The target is RNA polymerase sigma-70 factor (ECF subfamily) from Bacillales, possibly just one domain of it.

Target sequence: MKQDLFHELYTGCSKQVYAYLLGRTSSKDTAADLLHDVFLRIWNRMEVAERIPAEQRLYWIFSIASNRVKDHYRNSGNRKQAEEQIRGRHQATPSGDLSSLLAAREQFNELESAIGGLPEEFRCMLIMKAVGGMNSNQIGDALGIPAGTVRYKLSQARGLLVRQLGLLETEAAAGRRKTNG

Starting minibinder: MSESEFDEKQARYGLAFLYFILWLERRFGIRISEDEEDFLLRELHRRRRGYSPENARRVFEELFRDIERRHGFSPEERREALEFIRRLVRRVA

Backbone model:
């Protein structure tokens, strides 16, 4: 029974928890390490998990994940190192005849860099949506905040991404939107 | 594919599709609402029957056709978007 419930929790929400951790840390490796730690801690608290109503378990799991991120940042330099890694350019640029591939690769790296530069809460919600497949209601349930607040913050996050990617000049390019259809 | 490979590919494809949405808005001057974006991203996750580049490309193209129906694209704009999808999915695979 304890093992069956733990398996249900892991398969049911590990993707969503991973997306949250990726958003908080901006590091795939750190998010994976913290995901493992989160579920190890859930395993050690299965007596609590069994008492929590099913509809409240997501919030409880995300509370554990949030605490693991806070502890990760309290271990001093890790937060600063993670931010530097996200803001730093990917230096593994292959030489050769990959000019078109490099251009497309740079555009994707620009998105990753722009997302890493967002305020942590906005980055987290965007990644929970895009990677975790969560809508505003689900994000609100997981984080313990109203869905309307999530929608507002997601709107702000999208706007910040557009600014950071230099897409605001699209007002001049909007004339390319078929001037009459 | 392992569980960790599954999570990584899902992360890359989700972010790639978000990038595609933002690129569409910049390139063609359309606006994709938050509700439309949310629907498209959920459909991306739901429609995938695996994590092959070919399956991902097919789903991106299906979702682009939903966008195309709502916003209108010239044949040239459509070709450009489809070419962008092909390049993007290759790089994420």
């Amino acid at each position: 029974m304890k093992q069956d419930l733990f398996h249900e929790l892991y398969t049911g929400c590990s993707k969503q928890v991973y997306a949250y951790l990726l958003g908080r840390t901006s590091s795939k490796d750190t998010a994976a390490d913290l995901l493992h730690d989160v579920f190890l801690r859930i395993w050690n608290r299965m007596e609590v998990a069994e008492r929590i109503p099913a509809e409240q378990r997501l919030y409880w799991i995300f509370s554990i994940a949030s605490n693991r991120v806070k502890d990760h940042y309290r271990n001093s330099g890790n937060r600063k190192q993670a931010e530097e890694q996200i803001r730093g350019r990917h230096q593994a640029t292959p030489s050769g005849d990959l000019s078109s591939l490099l251009a497309a690769r740079e555009q994707f790296n620009e998105l990753e860099s722009a997302i890493g530069g967002l305020p942590e809460e906005f980055r987290c919600m965007l990644i929970m949506k895009a990677v975790g497949g969560m809508n505003s209601n689900q994000i609100g349930d997981a984080l313990g905040i109203p869905a309307g607040t999530v929608r507002y913050k997601l709107s702000q996050a999208r706007g910040l991404l557009v600014r950071q990617l230099g897409l605001l000049e699209t007002e001049a390019a909007a004339g390319r939107r078929k001037t009459n259809g | 594919m392992s569980e960790s490979e599954f999570d990584e590919k899902q992360a890359r494809y989700g972010l790639a599709f978000l990038y595609f949405i933002l690129w569409l808005e910049r390139r063609f001057g359309i606006r994709i609402s938050e509700d439309e974006e949310d629907f498209l991203l959920r459909e991306l996750h739901r429609r995938r029957r695996g994590y092959s580049p070919e399956n991902a490309r097919r789903v991106f193209e299906e979702l682009f056709r939903d966008i195309e129906r709502r916003h209108g694209f010239s044949p040239e704009e459509r070709r450009e978007a489809l070419e962008f999808i092909r390049r993007l999915v290759r790089r994420v695979a």

Every structure and binding effect here comes from a computational prediction, and none has been measured.

## Design 1: Gly50 to Leu

The predicted effect of swapping the binder's Gly50 to Leu is positive, and this becomes the running best. Position 50 is in a loop, and neither residue keeps steady contact with the target. Elsewhere, binder His45 comes to rest against the target's Val131. Leucine is less flexible than glycine and may steady the loop, but any benefit looks indirect.

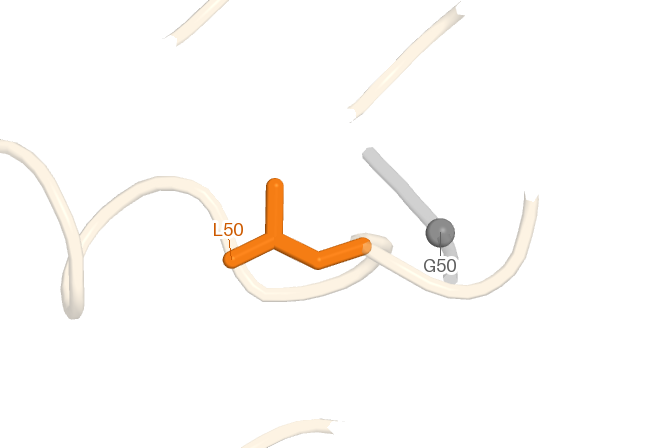
Gly50 to Leu with the old binder laid onto the new pose, old side chain gray and new orange; target residues are blue in close-ups, but none is near enough to draw here. These views use one predicted model apiece and draw its polar contacts as dashes; some don't hold up in repeat predictions, and the text doesn't count them.

## Design 2: Arg26 to Gln

In simulations of the complex, the Arg26 to Gln variant is predicted to bind about as favorably as the running best, so it is set aside. In helix 1, arginine lies against the target's Val162 and Leu167, while glutamine keeps only Val162. Both neighbors are nonpolar, which suggests the positive charge contributes little.

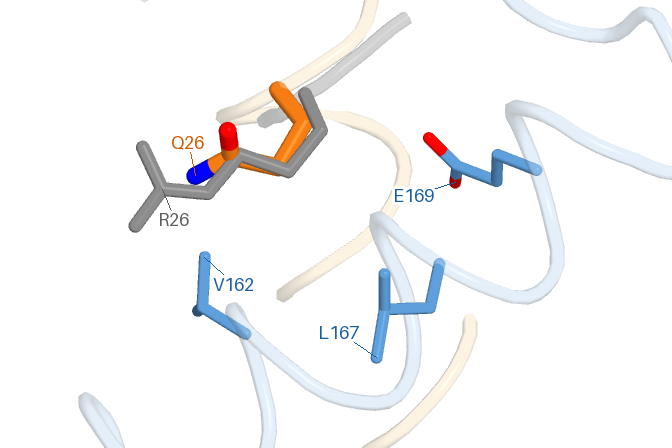
Arg26 to Gln beside target Val162, Leu167 and Glu169.

## Design 3: Tyr19 to Asp, Leu22 to Phe, Arg26 to Gly

Against the target, Tyr19 to Asp, Leu22 to Phe and Arg26 to Gly together make for a far worse predicted binder, and all are dropped. The model can no longer place the binder reliably.

Before the swaps, these helix 1 residues cover a largely hydrophobic surface of the target: Tyr19 meets Leu111, Leu165 and Leu167, Leu22 meets Arg158, Leu161 and Val162, and Arg26 meets Val162 and Leu167. Aspartate would bring charge among leucines, phenylalanine may crowd its site, and glycine tends to weaken helices. Any of these could contribute.

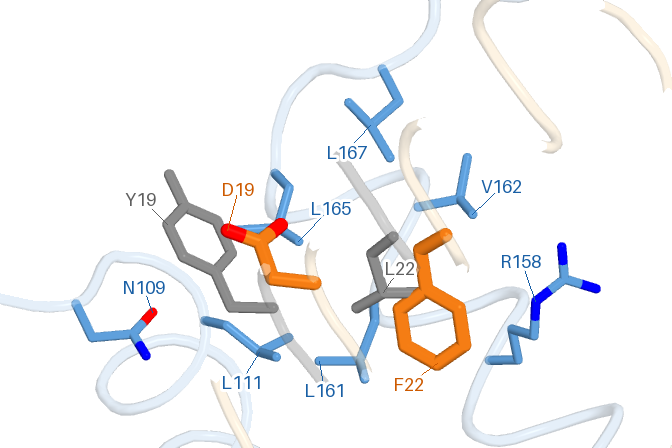
Leu22 to Phe and Tyr19 to Asp, with target residues including Leu111, Arg158, Leu161, Val162, Leu165 and Leu167.

## Design 4: Gly29 to Gln

The computed outcome of Gly29 to Gln for engagement of the target is essentially no change, and glycine stays. This loop position goes from no steady contact to grazing the target's Thr170, Ala174 and Arg177. Meanwhile, binder Glu34 loses a hydrogen bond to target Ser136, and binder Glu37 a salt bridge to target Lys129. Light contact with a target loop seems to offer little.

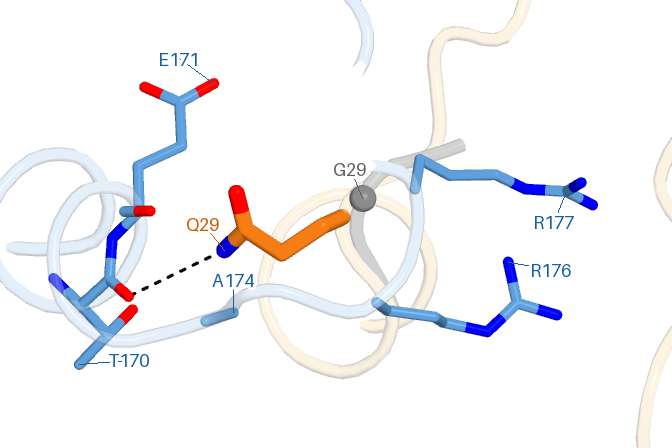
Gly29 to Gln near target Thr170, Glu171, Ala174, Arg176 and Arg177.

## Design 5: Ala11 to His

According to the prediction, Ala11 to His makes the binder no better or worse at holding the target, so it is not kept. Both side chains sit against the target's Val131 from helix 1, and binder Glu37 loses its packing with target Lys129. There is apparently room for a ring, but it finds no new partner.

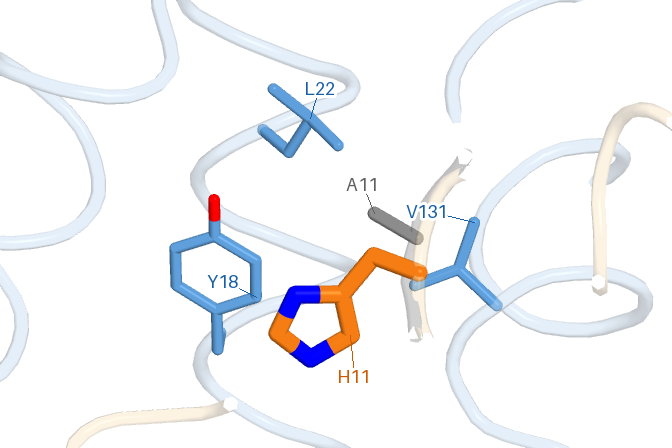
Ala11 to His with target Tyr18, Leu22 and Val131.

## Design 6: Ser4 to Arg, Arg26 to Gln, Leu41 to Phe

The combined effect of Ser4 to Arg, Arg26 to Gln and Leu41 to Phe on predicted binding is positive, and all three enter the running best.

In helix 1, Ser4 has no steady partner, whereas the longer, positive Arg4 forms a salt bridge with the target's Asp33. Gln26 retains arginine's contacts with target Val162 and Leu167. In helix 2, Phe41 covers target Lys129 and Ala130, as leucine does. Binder His45 also gains a hydrogen bond to the backbone of target Val131 and contact with Gly132, though binder Arg48 ends up near the like-charged target Lys15. The salt bridge is a plausible contributor, but this design cannot separate the swaps.

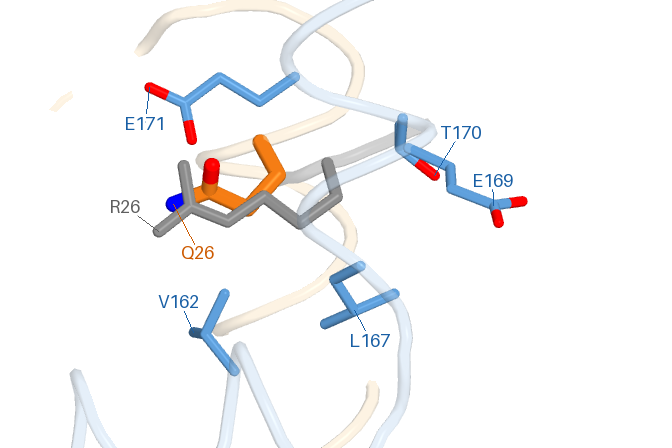
Arg26 to Gln with target Val162, Leu167, Glu169, Thr170 and Glu171.

## Design 7: Glu8 to Tyr, Leu15 to Asn, Leu22 to Asn

In simulations, the variant with Glu8 to Tyr, Leu15 to Asn and Leu22 to Asn is predicted to bind far less favorably than the running best and is discarded. No dependable bound arrangement emerges.

In the running best, Glu8 leans on the target's Lys28, Leu15 on its Ile115 and Val131, and Leu22 on its Arg158, Leu161 and Val162. Asparagine is short, polar and a poor helix former, so losing both leucines probably undermines the hydrophobic face of helix 1. Tyr8 could also play a part.

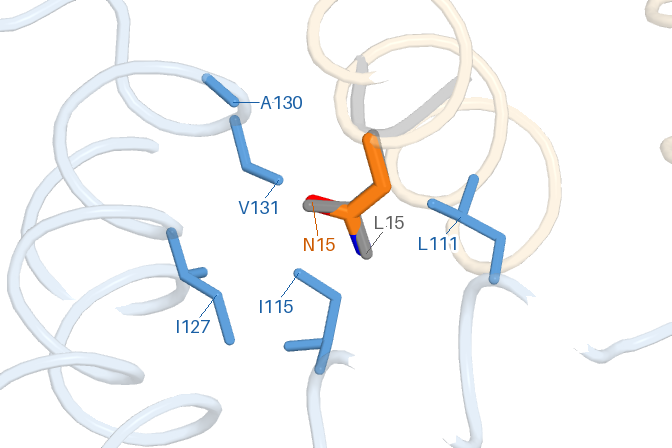
Leu15 to Asn, with the variant laid onto the earlier pose beside target Leu111, Ile115, Ile127, Ala130 and Val131.

## Design 8: Leu15 to Ile

Against the target, Leu15 to Ile makes for a practically unchanged binder in the model, and leucine stays. Isoleucine keeps the target's Ile115 and trades its Val131 for Phe108 and Leu111. Binder Arg12 and Arg91 pick up target Phe108 and Gln107, respectively. This patch appears to accept either shape of aliphatic side chain.

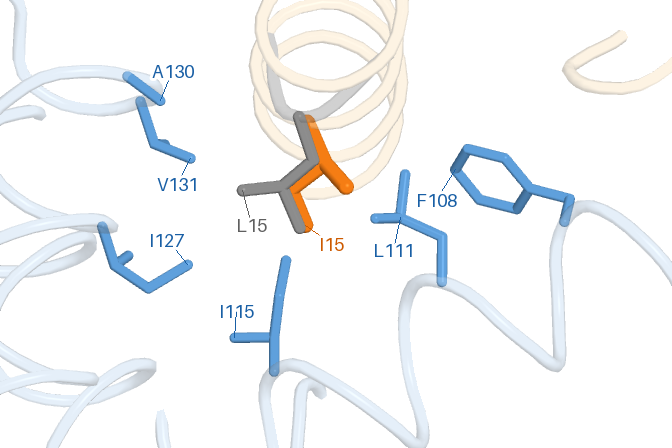
Leu15 to Ile among target Phe108, Leu111, Ile115, Ile127, Ala130 and Val131.

## Design 9: Glu3 to Ile

The predicted outcome of Glu3 to Ile is no real change, so it is left out. At the start of helix 1, glutamate hydrogen bonds to the target's Tyr10, which isoleucine only brushes. Binder Arg12 gains contact with target Lys28 and Phe108, while binder Asp7 loses target Tyr18 and binder Glu34 loses its salt bridge to target Arg151. The hydrogen bond seems dispensable, unless these shifts compensate for it.

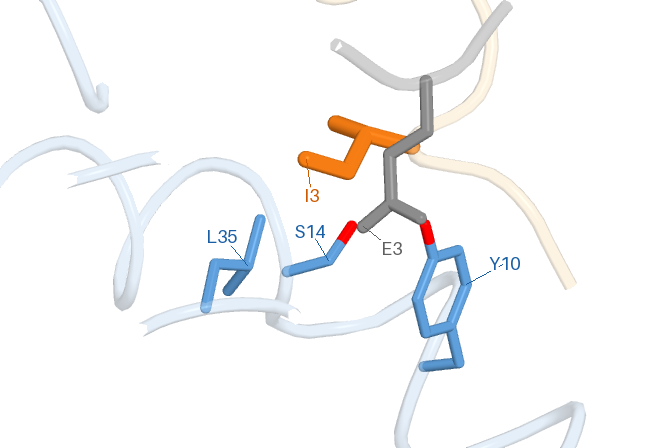
Glu3 to Ile near target Tyr10, Ser14 and Leu35.

## Design 10: Phe6 to Val

According to the prediction, Phe6 to Val leaves the binder about as good at holding the target, and it is not carried forward. The ring only skims the target's Lys15, and valine has no steady contact, although binder Gln10 now hydrogen bonds to that lysine. This helix 1 position looks peripheral.

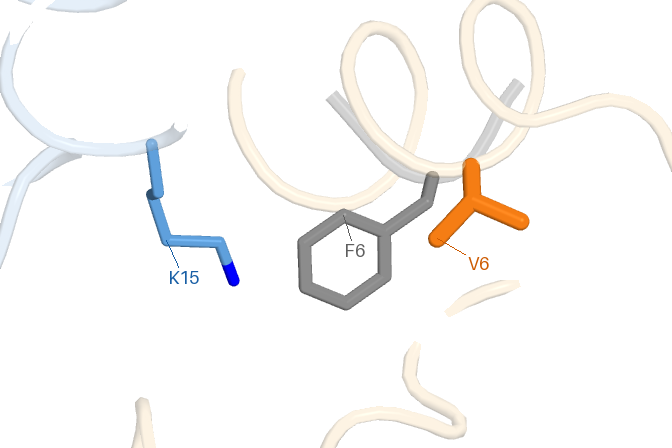
Phe6 to Val next to target Lys15.

## Design 11: Phe41 to Leu

The computed effect of returning Phe41 to Leu is neutral, so phenylalanine remains. Either residue covers the target's Lys129 and Ala130, and binder Glu25 loses its salt bridge to target Arg158. Since Gln26 alone is also neutral, Arg4 becomes the likeliest source of the gain in design 6, although it is never tested by itself.

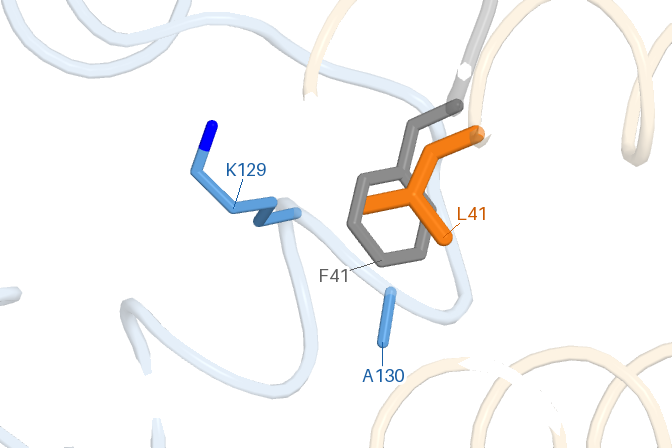
Phe41 to Leu against target Lys129 and Ala130.

## Design 12: Asp7 to Met

In simulations, the Asp7 to Met variant is predicted to bind more favorably than the running best and replaces it. From helix 1, aspartate reaches only the target's Tyr18, while methionine lies along Ser14, Lys15 and Tyr18. A flexible, nonpolar chain probably suits the tyrosine ring and the lysine's carbon stem better than a short carboxylate does. The gain comes despite binder His45 losing contact with target Gly132 and Gly133.

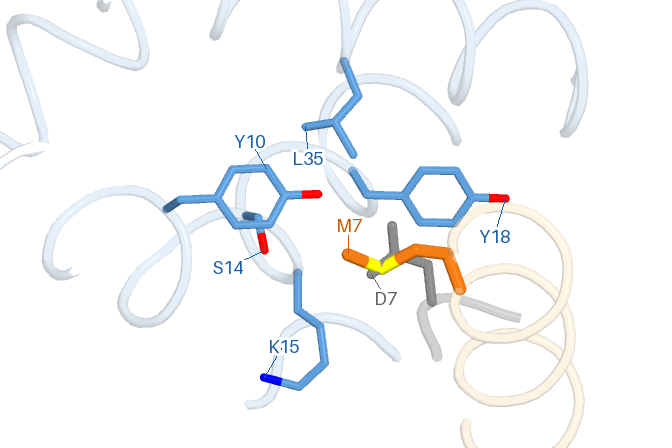
Asp7 to Met with target Tyr10, Ser14, Lys15, Tyr18 and Leu35.

## Design 13: Glu37 to Asp

Against the target, Glu37 to Asp makes for much the same predicted binder, so glutamate stays. From helix 2, glutamate rests against the target's Lys129 and forms a salt bridge with its Arg158. Aspartate bridges to both. Either acid seems to suit this basic pair, and the extra bridge brings no evident gain.

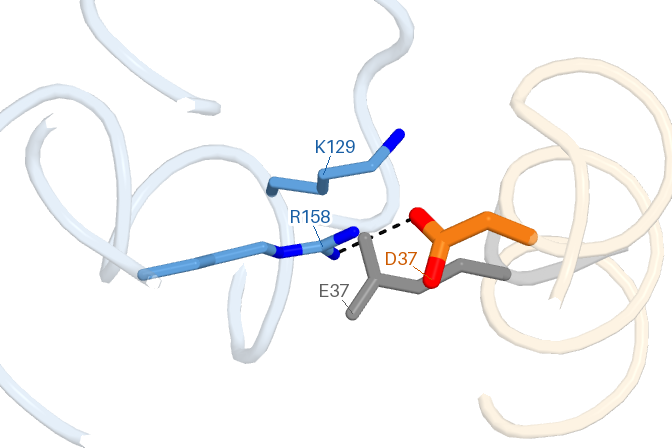
Glu37 to Asp with target Lys129 and Arg158.

## Design 14: Glu8 to Gln, His45 to Asn, Arg91 to Ala

The modelled outcome of Glu8 to Gln, His45 to Asn and Arg91 to Ala together is no appreciable change, and none is kept.

Glutamine turns a like-charge approach to the target's Asp29 into a hydrogen bond and touches its Lys28. His45, in helix 2, contacts target Lys15 and Val131 and hydrogen bonds to the backbone of Ala130 and Val131. Asparagine keeps the Val131 bond and Lys15 contact, loses the Ala130 bond, and adds contact with Gly133 and a bond from its own backbone to Lys15. In helix 4, alanine meets target Ala104 as arginine does. Gains and losses may cancel, or each may be minor.

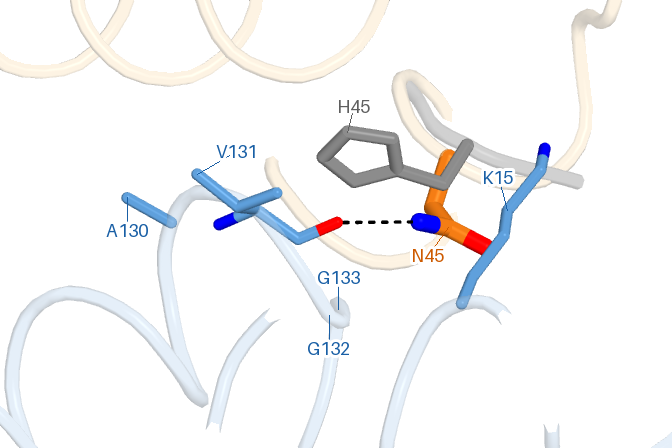
His45 to Asn near target Lys15, Ala130, Val131, Gly132 and Gly133.

## Design 15: Ile21 to Leu, Glu77 to Tyr, Arg87 to Leu

According to the prediction, Ile21 to Leu, Glu77 to Tyr and Arg87 to Leu leave the binder's hold about the same, and they are not adopted. Position 21 in helix 1 loses a faint contact with the target's Arg158. In helix 4, position 77 loses its salt bridge to target Arg177, and position 87 has no steady contact either way. Binder His45 regains target Gly133, and binder Leu15 loses target Phe108. The bridge to the target's terminal loop appears nonessential.

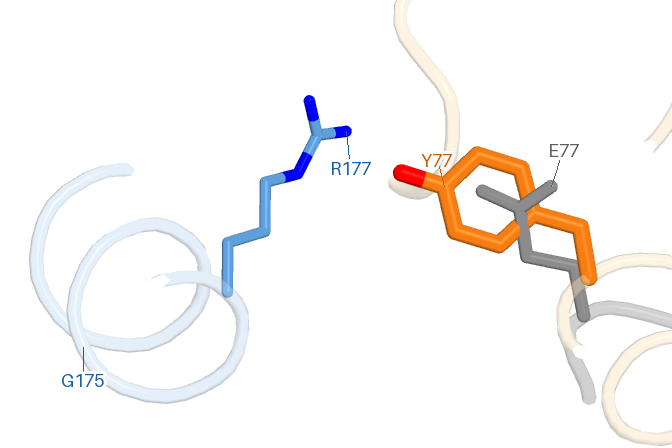
Glu77 to Tyr near target Gly175 and Arg177.

## What this target wants

The overall best is design 12, which carries Ser4 to Arg, Asp7 to Met, Arg26 to Gln, Leu41 to Phe and Gly50 to Leu. It is predicted to bind far better than the starting design, with a confidently modelled interface.

Final sequence: MSEREFMEKQARYGLAFLYFILWLEQRFGIRISEDEEDFLFRELHRRRRLYSPENARRVFEELFRDIERRHGFSPEERREALEFIRRLVRRVA

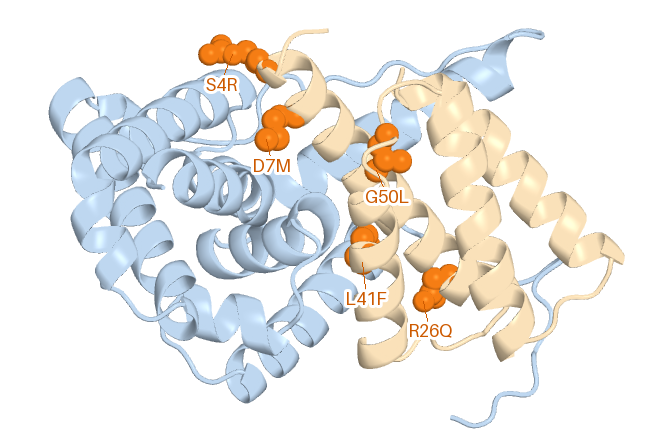
The final complex, with the target pale blue, the binder pale orange and side chains that differ from the start as orange spheres.

The predictions favor a hydrophobic face on binder helix 1: Leu or Ile at 15 near the target's Ile115, Tyr19 against its Leu111, Leu165 and Leu167, and Leu22 against its Leu161 and Val162. Earlier in that helix, they favor methionine at 7 beside target Tyr18, and probably arginine at 4 facing target Asp29 and Asp33.

In helix 2, the favored designs have an acid at 37 for target Lys129 and Arg158, Leu or Phe at 41 over target Ala130, and a residue at 45 that can hydrogen bond to the target backbone at Val131. Leucine is preferred to glycine at loop position 50, for reasons the contacts leave unclear.

The swaps tried individually at binder positions 3, 6, 11, 26 and 29 make little predicted difference. The main thing to avoid appears to be short polar or charged residues at 15, 19 and 22. Both large predicted losses involve such swaps, though always in combination, so no single one can be blamed.